The target was the MIF4G domain of CBP80/20-dependent translation initiation factor from Xenopus tropicalis: IEILNSMRNNSSDVDYKLTTFMAEAQNSANSEEMLGEIVKTIYQKAVTDRSFAHTAAKLCDRMALFMVEGTKFRSLLLNMLQKDFSIREEMHRSDVERWLGFITFLCEVFGTMRSNMAEPFRVLVCPIYTCLRELLQSEDVKEDAVLCCSMELQSAGRLLEDQLPEMMSELLATARDKMLCPSESMLTRSLLLEVIELHANS

The starting design was a 75-residue minibinder: SPRLSLKDMDLILRAMKNADFSDEQIYNFFRANSDEQLVILYRIAREKYGNEKFMRLLRKFARENGKEDVLRRIS

Predicted complex (target, then binder):
Amino acid sequence: IEILNSMRNNSSDVDYKLTTFMAEAQNSANSEEMLGEIVKTIYQKAVTDRSFAHTAAKLCDRMALFMVEGTKFRSLLLNMLQKDFSIREEMHRSDVERWLGFITFLCEVFGTMRSNMAEPFRVLVCPIYTCLRELLQSEDVKEDAVLCCSMELQSAGRLLEDQLPEMMSELLATARDKMLCPSESMLTRSLLLEVIELHANS
Amino acid sequence: SPRLSLKDMDLILRAMKNADFSDEQIYNFFRANSDEQLVILYRIAREKYGNEKFMRLLRKFARENGKEDVLRRIS
């Protein structure tokens, strides 16, 4: 936990700390229960602190094939993501910051982690597009949700478009509709313009 | 006084240059703006963006809605 808390804002220092944490976690995870606690600890930190989400995804990628008692790290992680996706509407109503954190981490996992065949996890593509559209369409969402959408499209948008371009077109149509609403703030319009322009040259 | 700032108007017109907004979206936008705002939007579209489609649609909208002062000010 202390190592996780120190893993912010420095890519070179982060690599050393990731390697140290991974070695300590692998040495201490002697049971499936212990592996589950490690996955849960990383998961909870990632979804509650968006500045850690990218680092958390890198850690998860490095630990993906680690297995204890026939259970892989990756399997436990994907199950947690699937469960949270299924309850995302309740999460949005009860804890908007966790909802934004979940979507951020989901996108960072997709952008960072690869299968044994060096391919992105295609199973995440439709859930991610669903979440991004919900960010853009939320009536109670402040500029934070549009910023979240913009940032994740900047990092994973090309990969999402390569996998399913028709859903990117639908997402951009949603962004154009929202751009024209008179009630939107200037900051929101600036963020929507970034989304629209990111894919204009594709 | 206008609801949209000059910065809002510029952002919207930049988006319309870079993406394909439908005629219906643009007409609904026109309906949400005052006559003064329509004149300012037309001038920015003409002078900064060269957006001939936007200008044509705004002239058509103004004629269809009897906005003679708008038509005079953008001519």
């Amino acid at each position: 936990i202390e190592i996780l808390n120190s893993m912010r804002n420095n890519s070179s220092d982060v690599d050393y700390k990731l390697t140290t944490f991974m070695a300590e976690a692998q040495n201490s995870a002697n049971s499936e229960e212990m592996l589950g606690e490690i996955v849960k600890t990383i998961y909870q930190k990632a979804v509650t602190d968006r500045s850690f989400a990218h680092t958390a995804a890198k850690l998860c990628d490095r630990m993906a094939l680690f297995m204890v008692e026939g259970t892989k790290f990756r399997s436990l992680l994907l199950n947690m993501l699937q469960k949270d996706f299924s309850i995302r509407e309740e999460m949005h109503r009860s804890d908007v910051e966790r909802w934004l954190g979940f979507i951020t981490f989901l996108c960072e996992v997709f952008g960072t982690m690869r299968s044994n065949m060096a391919e992105p996890f295609r199973v995440l593509v439709c859930p991610i597009y669903t979440c991004l559209r919900e960010l853009l369409q939320s009536e109670d969402v402040k500029e934070d949700a549009v910023l979240c959408c913009s940032m994740e499209l900047q990092s994973a948008g090309r990969l999402l478009e390569d996998q399913l371009p028709e859903m990117m077109s639908e997402l951009l149509a949603t962004a154009r509709d929202k751009m024209l609403c008179p009630s939107e703030s200037m900051l929101t319009r600036s963020l929507l313009l970034e989304v629209i322009e990111l894919h204009a040259n594709s | 006084s206008p609801r949209l700032s000059l910065k809002d108007m510029d952002l919207i017109l930049r988006a319309m240059k870079n993406a394909d907004f439908s005629d219906e979206q643009i007409y609904n936008f026109f309906r949400a703006n005052s006559d003064e705002q329509l004149v300012i939007l037309y001038r920015i579209a003409r002078e900064k963006y060269g957006n001939e489609k936007f200008m044509r649609l705004l002239r058509k909208f103004a004629r269809e809605n009897g906005k003679e002062d708008v038509l005079r000010r953008i001519s």

The site was a mostly helical stretch of the target between Ala173 and Ala200. It combined nonpolar residues (Met179, Leu180, Met186, Leu193 and Ile196) with charged ones (Arg176, Asp177, Arg189 and Glu197), and included a loop carrying Pro182, Ser183 and Ser185. All structures and binding outcomes were computational estimates, and none was measured. Each variant was made from, and compared with, the best design at that point, termed the parent sequence. The starting design could not be placed reliably on the target.

The first variant, D8E, had a negative predicted effect. The mutation kept the charge at this position in binder helix 1 and lengthened the side chain by one methylene group. Neither design had a dependable pose, so contacts could not explain the difference. Asp8 was retained.

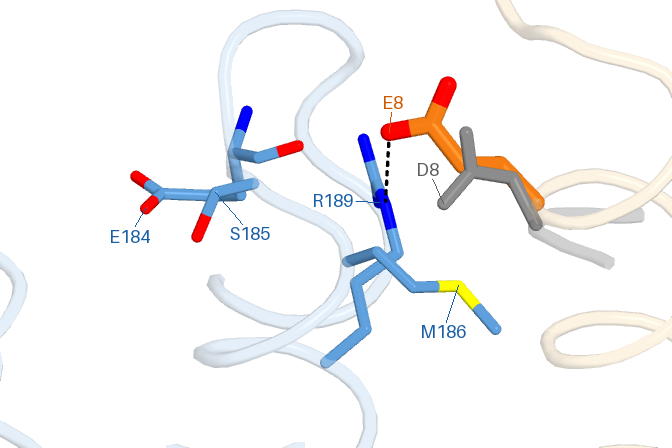
D8E, with the old side chain in gray, the new one in orange, and target Glu184, Ser185, Met186 and Arg189 in blue. The close-ups each come from a single predicted structure, whose polar contacts are dashed; the description keeps to bonds found in a majority of the models.

For D8W+R14N, the predicted effect was also negative. Two charged residues of binder helix 1 gave way to a bulky aromatic ring and a short amide. The binding mode remained uncertain, and the loss could not be assigned to either mutation. The starting design stayed as the parent sequence.

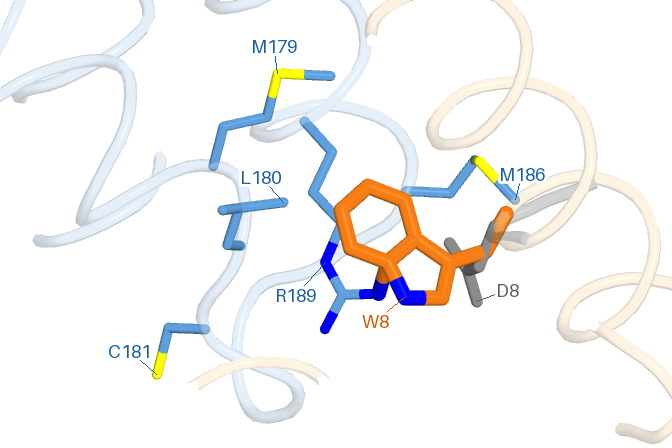
D8W with target Met179, Leu180, Cys181, Met186 and Arg189.

K7Q+A32Q had a positive predicted effect and became the parent sequence. The binder now adopted a defined pose, with its Gln7 (helix 1) against target Met186 and its Gln32 (helix 2) against target Pro182. Glutamine is uncharged and can lay its methylene groups on a nonpolar surface, which may have suited both partners. The contributions of the two mutations were not separated.

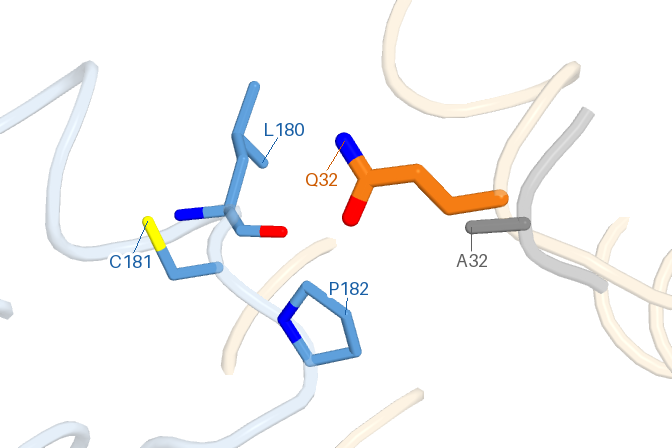
A32Q with target Leu180, Cys181 and Pro182.

The predicted effect of P2F+Q32Y was strongly negative. In the parent sequence, binder loop residue Pro2 rested on target Pro182 and Ser183, and binder Gln32 also met Pro182. With aromatic rings at both positions, no reliable pose remained. Added bulk beside the target loop, or loss of proline's rigidity, may have been responsible. Neither mutation was kept.

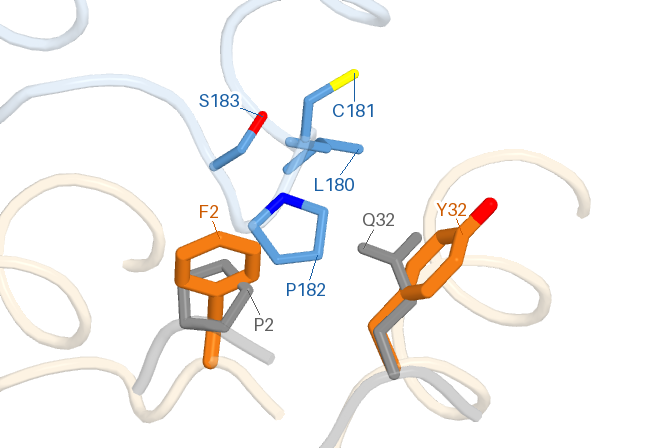
P2F+Q32Y with target Leu180, Cys181, Pro182 and Ser183.

Q7S gave a negative predicted effect and was discarded. Binder Gln7 had lain against target Met186, whereas the serine variant could not be positioned with confidence. Serine may have been too short to reach the methionine.

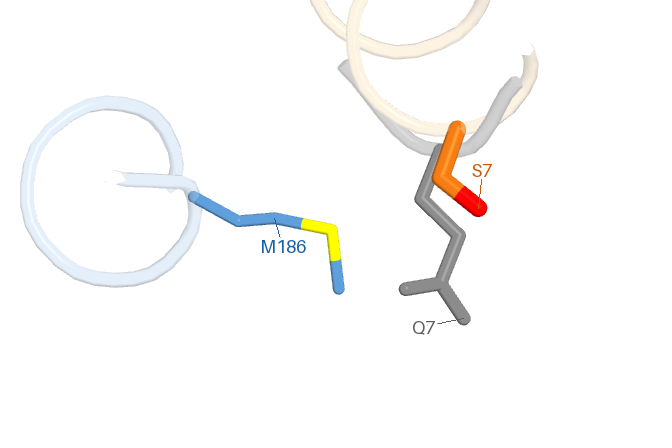
Q7S with target Met186.

With N18R, the predicted effect was positive, and the mutation entered the parent sequence. Asn18, in binder helix 1, had formed a hydrogen bond to target Glu197. Arginine instead lay along that glutamate and formed a salt bridge with it. Charge pairing was a plausible source of the advantage over asparagine.

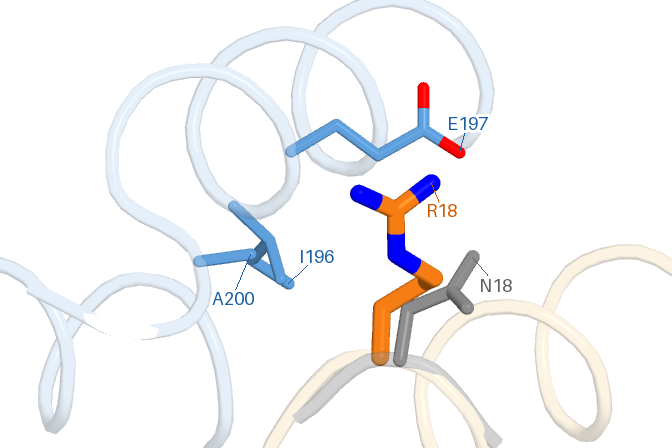
N18R with target Ile196, Glu197 and Ala200.

Q25R had a negative predicted effect. In binder helix 2, the hydrogen bond from Gln25 to target Asp177 was replaced by packing and a salt bridge to the same residue. Elsewhere, binder Leu11 gained contact with target Ser190, but binder Pro2 left target Pro182 and Ser183, and binder Ile12 left target Leu180. Accommodating the longer side chain may have shifted the binder at a cost that outweighed the charge pair. Gln25 was retained.

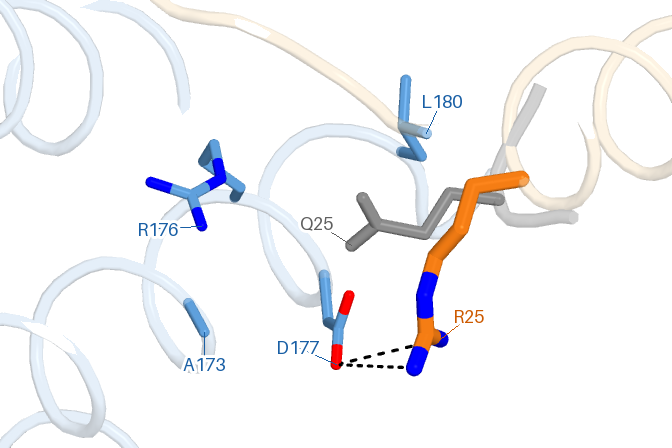
Q25R with target Ala173, Arg176, Asp177 and Leu180.

At the same position, the predicted effect of Q25M was likewise negative. Methionine lost the hydrogen bond and only grazed target Ala173, Arg176, Asp177 and Leu180. Binder Leu11 again gained target Ser190, and binder Pro2 again parted from the target loop. A long nonpolar side chain appeared poorly suited to this partly charged patch, and the parent sequence was unchanged.

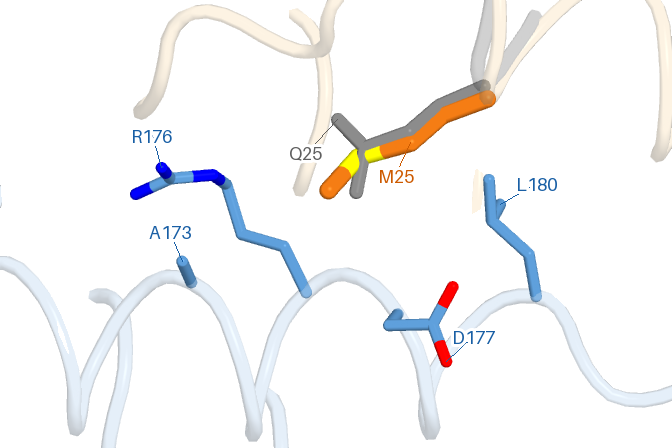
Q25M with target Ala173, Arg176, Asp177 and Leu180.

R18A produced a positive predicted effect and was carried forward. The binder gave up the packing and salt bridge between its Arg18 and target Glu197, and alanine made only marginal contact with target Ile196, Glu197 and Ala200. The contacts therefore did not explain the gain. The order of preference (alanine, then arginine, then asparagine) matched the helix-forming tendency of these residues, so support for helix 1 may have mattered more here than bonding to Glu197.

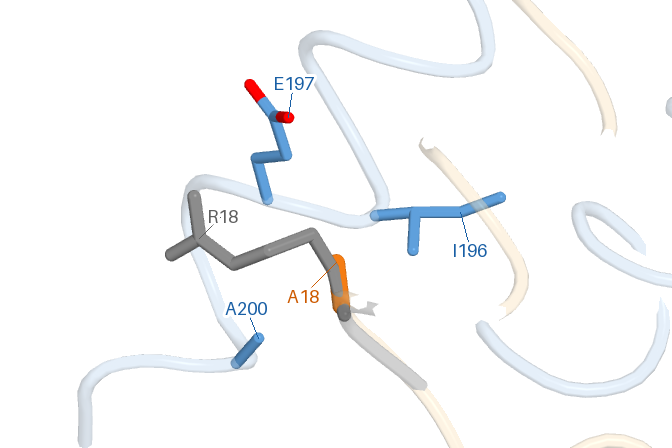
R18A with target Ile196, Glu197 and Ala200.

The predicted effect of Q25G was about neutral, and the parent sequence kept Gln25. Glycine gave up the hydrogen bond to target Asp177 and scarcely reached target Leu180. Binder Met16 lost its contact with Leu180, and binder Pro2 lost those with the target loop. The hydrogen bond thus seemed dispensable. Because the Pro2 contacts disappeared in all three variants at position 25, side-chain length was a likelier explanation for the arginine and methionine penalties.

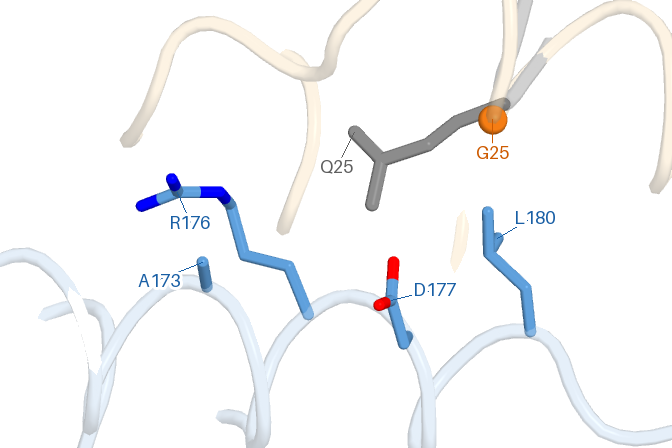
Q25G with target Ala173, Arg176, Asp177 and Leu180.

L4Q had a strongly negative predicted effect and was rejected. Leu4, in the binder's N-terminal loop, had only brushed target Pro182 and Arg189, yet the glutamine variant had no dependable pose. Such slight contacts did not account for the size of the loss. The nonpolar leucine may have helped to hold the binder's own loop in place.

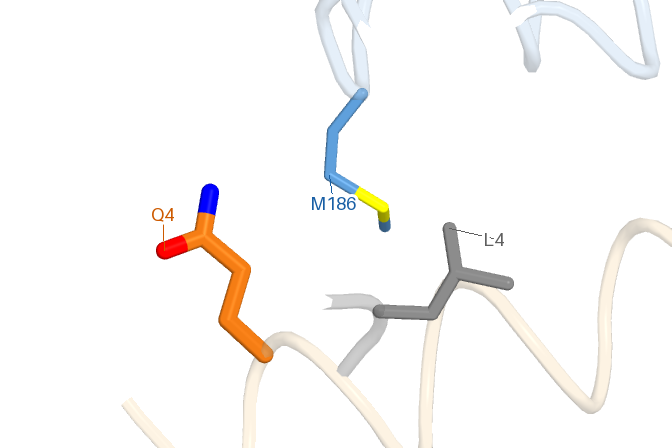
L4Q with target Met186, the old binder superimposed on the new pose.

For F21W, the predicted effect was strongly negative as well. Phe21, in the loop between binder helices 1 and 2, had sat against target Arg176 and Leu180. Tryptophan preserved aromatic character, but the binder's placement became uncertain, suggesting that the space accepted a phenyl ring more readily than the larger indole. Phe21 was kept.

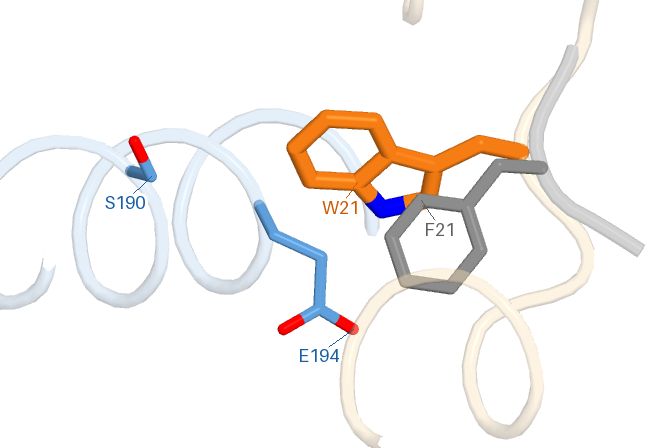
F21W with target Ser190 and Glu194, the old binder superimposed on the new pose.

L4Q+R14L gave a strongly negative predicted effect and was not adopted. Besides the light contacts of Leu4, the parent sequence had used Arg14 in helix 1 to cover target Leu193 and form a salt bridge with target Glu197. Leucine could not supply that charge, and the variant lacked a reliable pose. Since L4Q alone had caused a large loss, the cost of R14L remained unknown.

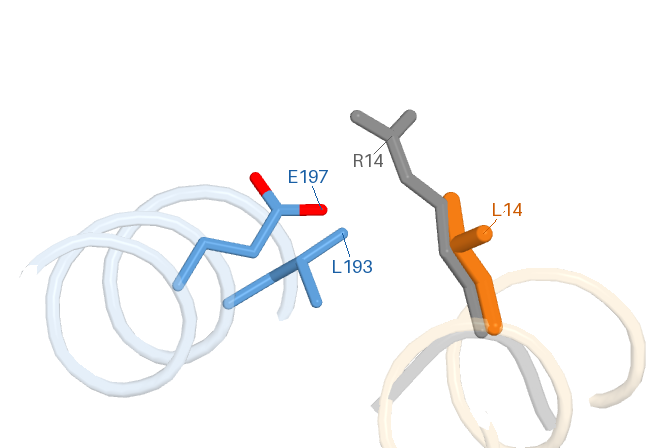
R14L with target Leu193 and Glu197.

Q7W was roughly neutral in its predicted effect, so Gln7 stayed. Tryptophan lay against target Met186 as glutamine had. Binder Arg14 and Ala18 gained packing against target Glu197, while binder Ile12 lost contact with target Met179, and these changes may have offset one another. Position 7 appeared to have room for a large side chain without benefiting from it.

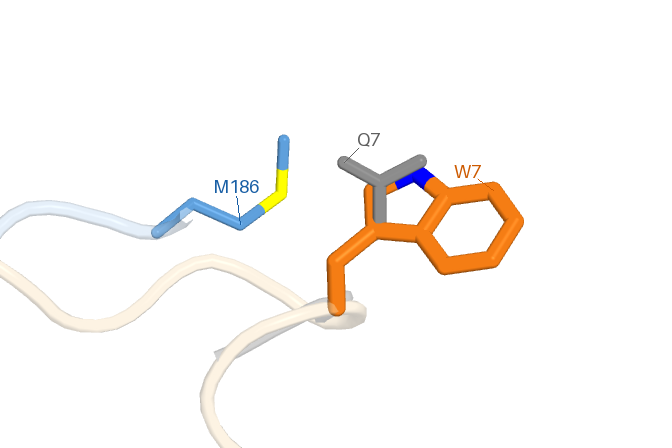
Q7W with target Met186.

The predicted effect of Q7I+D20W was strongly negative, and the parent sequence was retained. Binder Ile7 preserved the contact with target Met186. In the loop after binder helix 1, Asp20 had hardly met target Arg176, whereas Trp20 made a backbone hydrogen bond to it. Binder Pro2 lost target Pro182 and Ser183, and binder Ile12 lost target Met179. A β-branched residue in the helix, or a bulky ring replacing a negative charge near Arg176, could have been unfavorable, but neither mutation was tested alone.

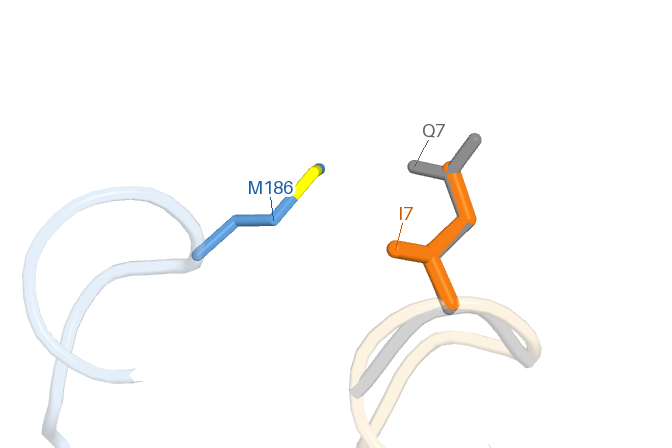
Q7I with target Met186.

The best design overall carried K7Q+N18A+A32Q relative to the start: SPRLSLQDMDLILRAMKAADFSDEQIYNFFRQNSDEQLVILYRIAREKYGNEKFMRLLRKFARENGKEDVLRRIS

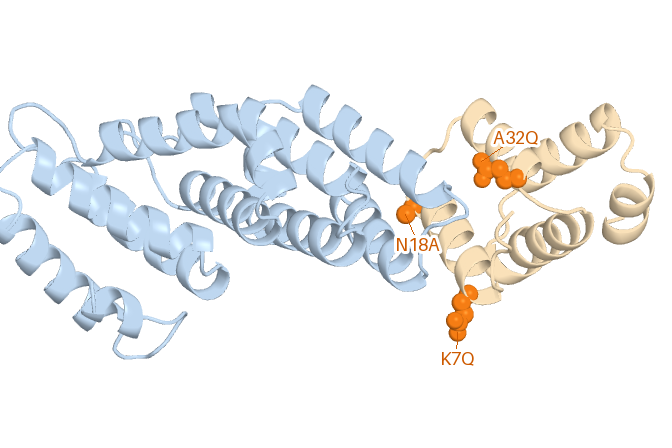
The final complex, with the target in pale blue, the binder in pale orange and the side chains that differ from the start as orange spheres.

Together, these mutations had a strongly positive predicted effect, although confidence in the modelled interface was only moderate. Its core was nonpolar. Binder Ile12 and Ala15 covered target Met179, binder Ile12, Met16, Phe21 and Phe29 surrounded target Leu180, and binder Leu11 lay on target Arg189 and Ser190. Salt bridges joined binder Asp8 to target Arg189 and binder Arg14 to target Glu197. Of the core residues only Phe21 was mutated, so the roles of the others rested on the model alone.

The predictions favored a binder that presented this nonpolar face and its flanking charges, with phenylalanine at position 21, leucine at 4, and Pro2 and Gln32 against the target loop. Position 7 appeared to need enough reach for target Met186, which glutamine and tryptophan both provided. Alanine was preferred at 18, and glutamine or glycine served at 25. The predictions disfavored serine at 7, glutamine at 4, tryptophan at 21, arginine or methionine at 25, and the combinations P2F+Q32Y and Q7I+D20W. An additional salt bridge was not in itself a reliable route to better predicted binding.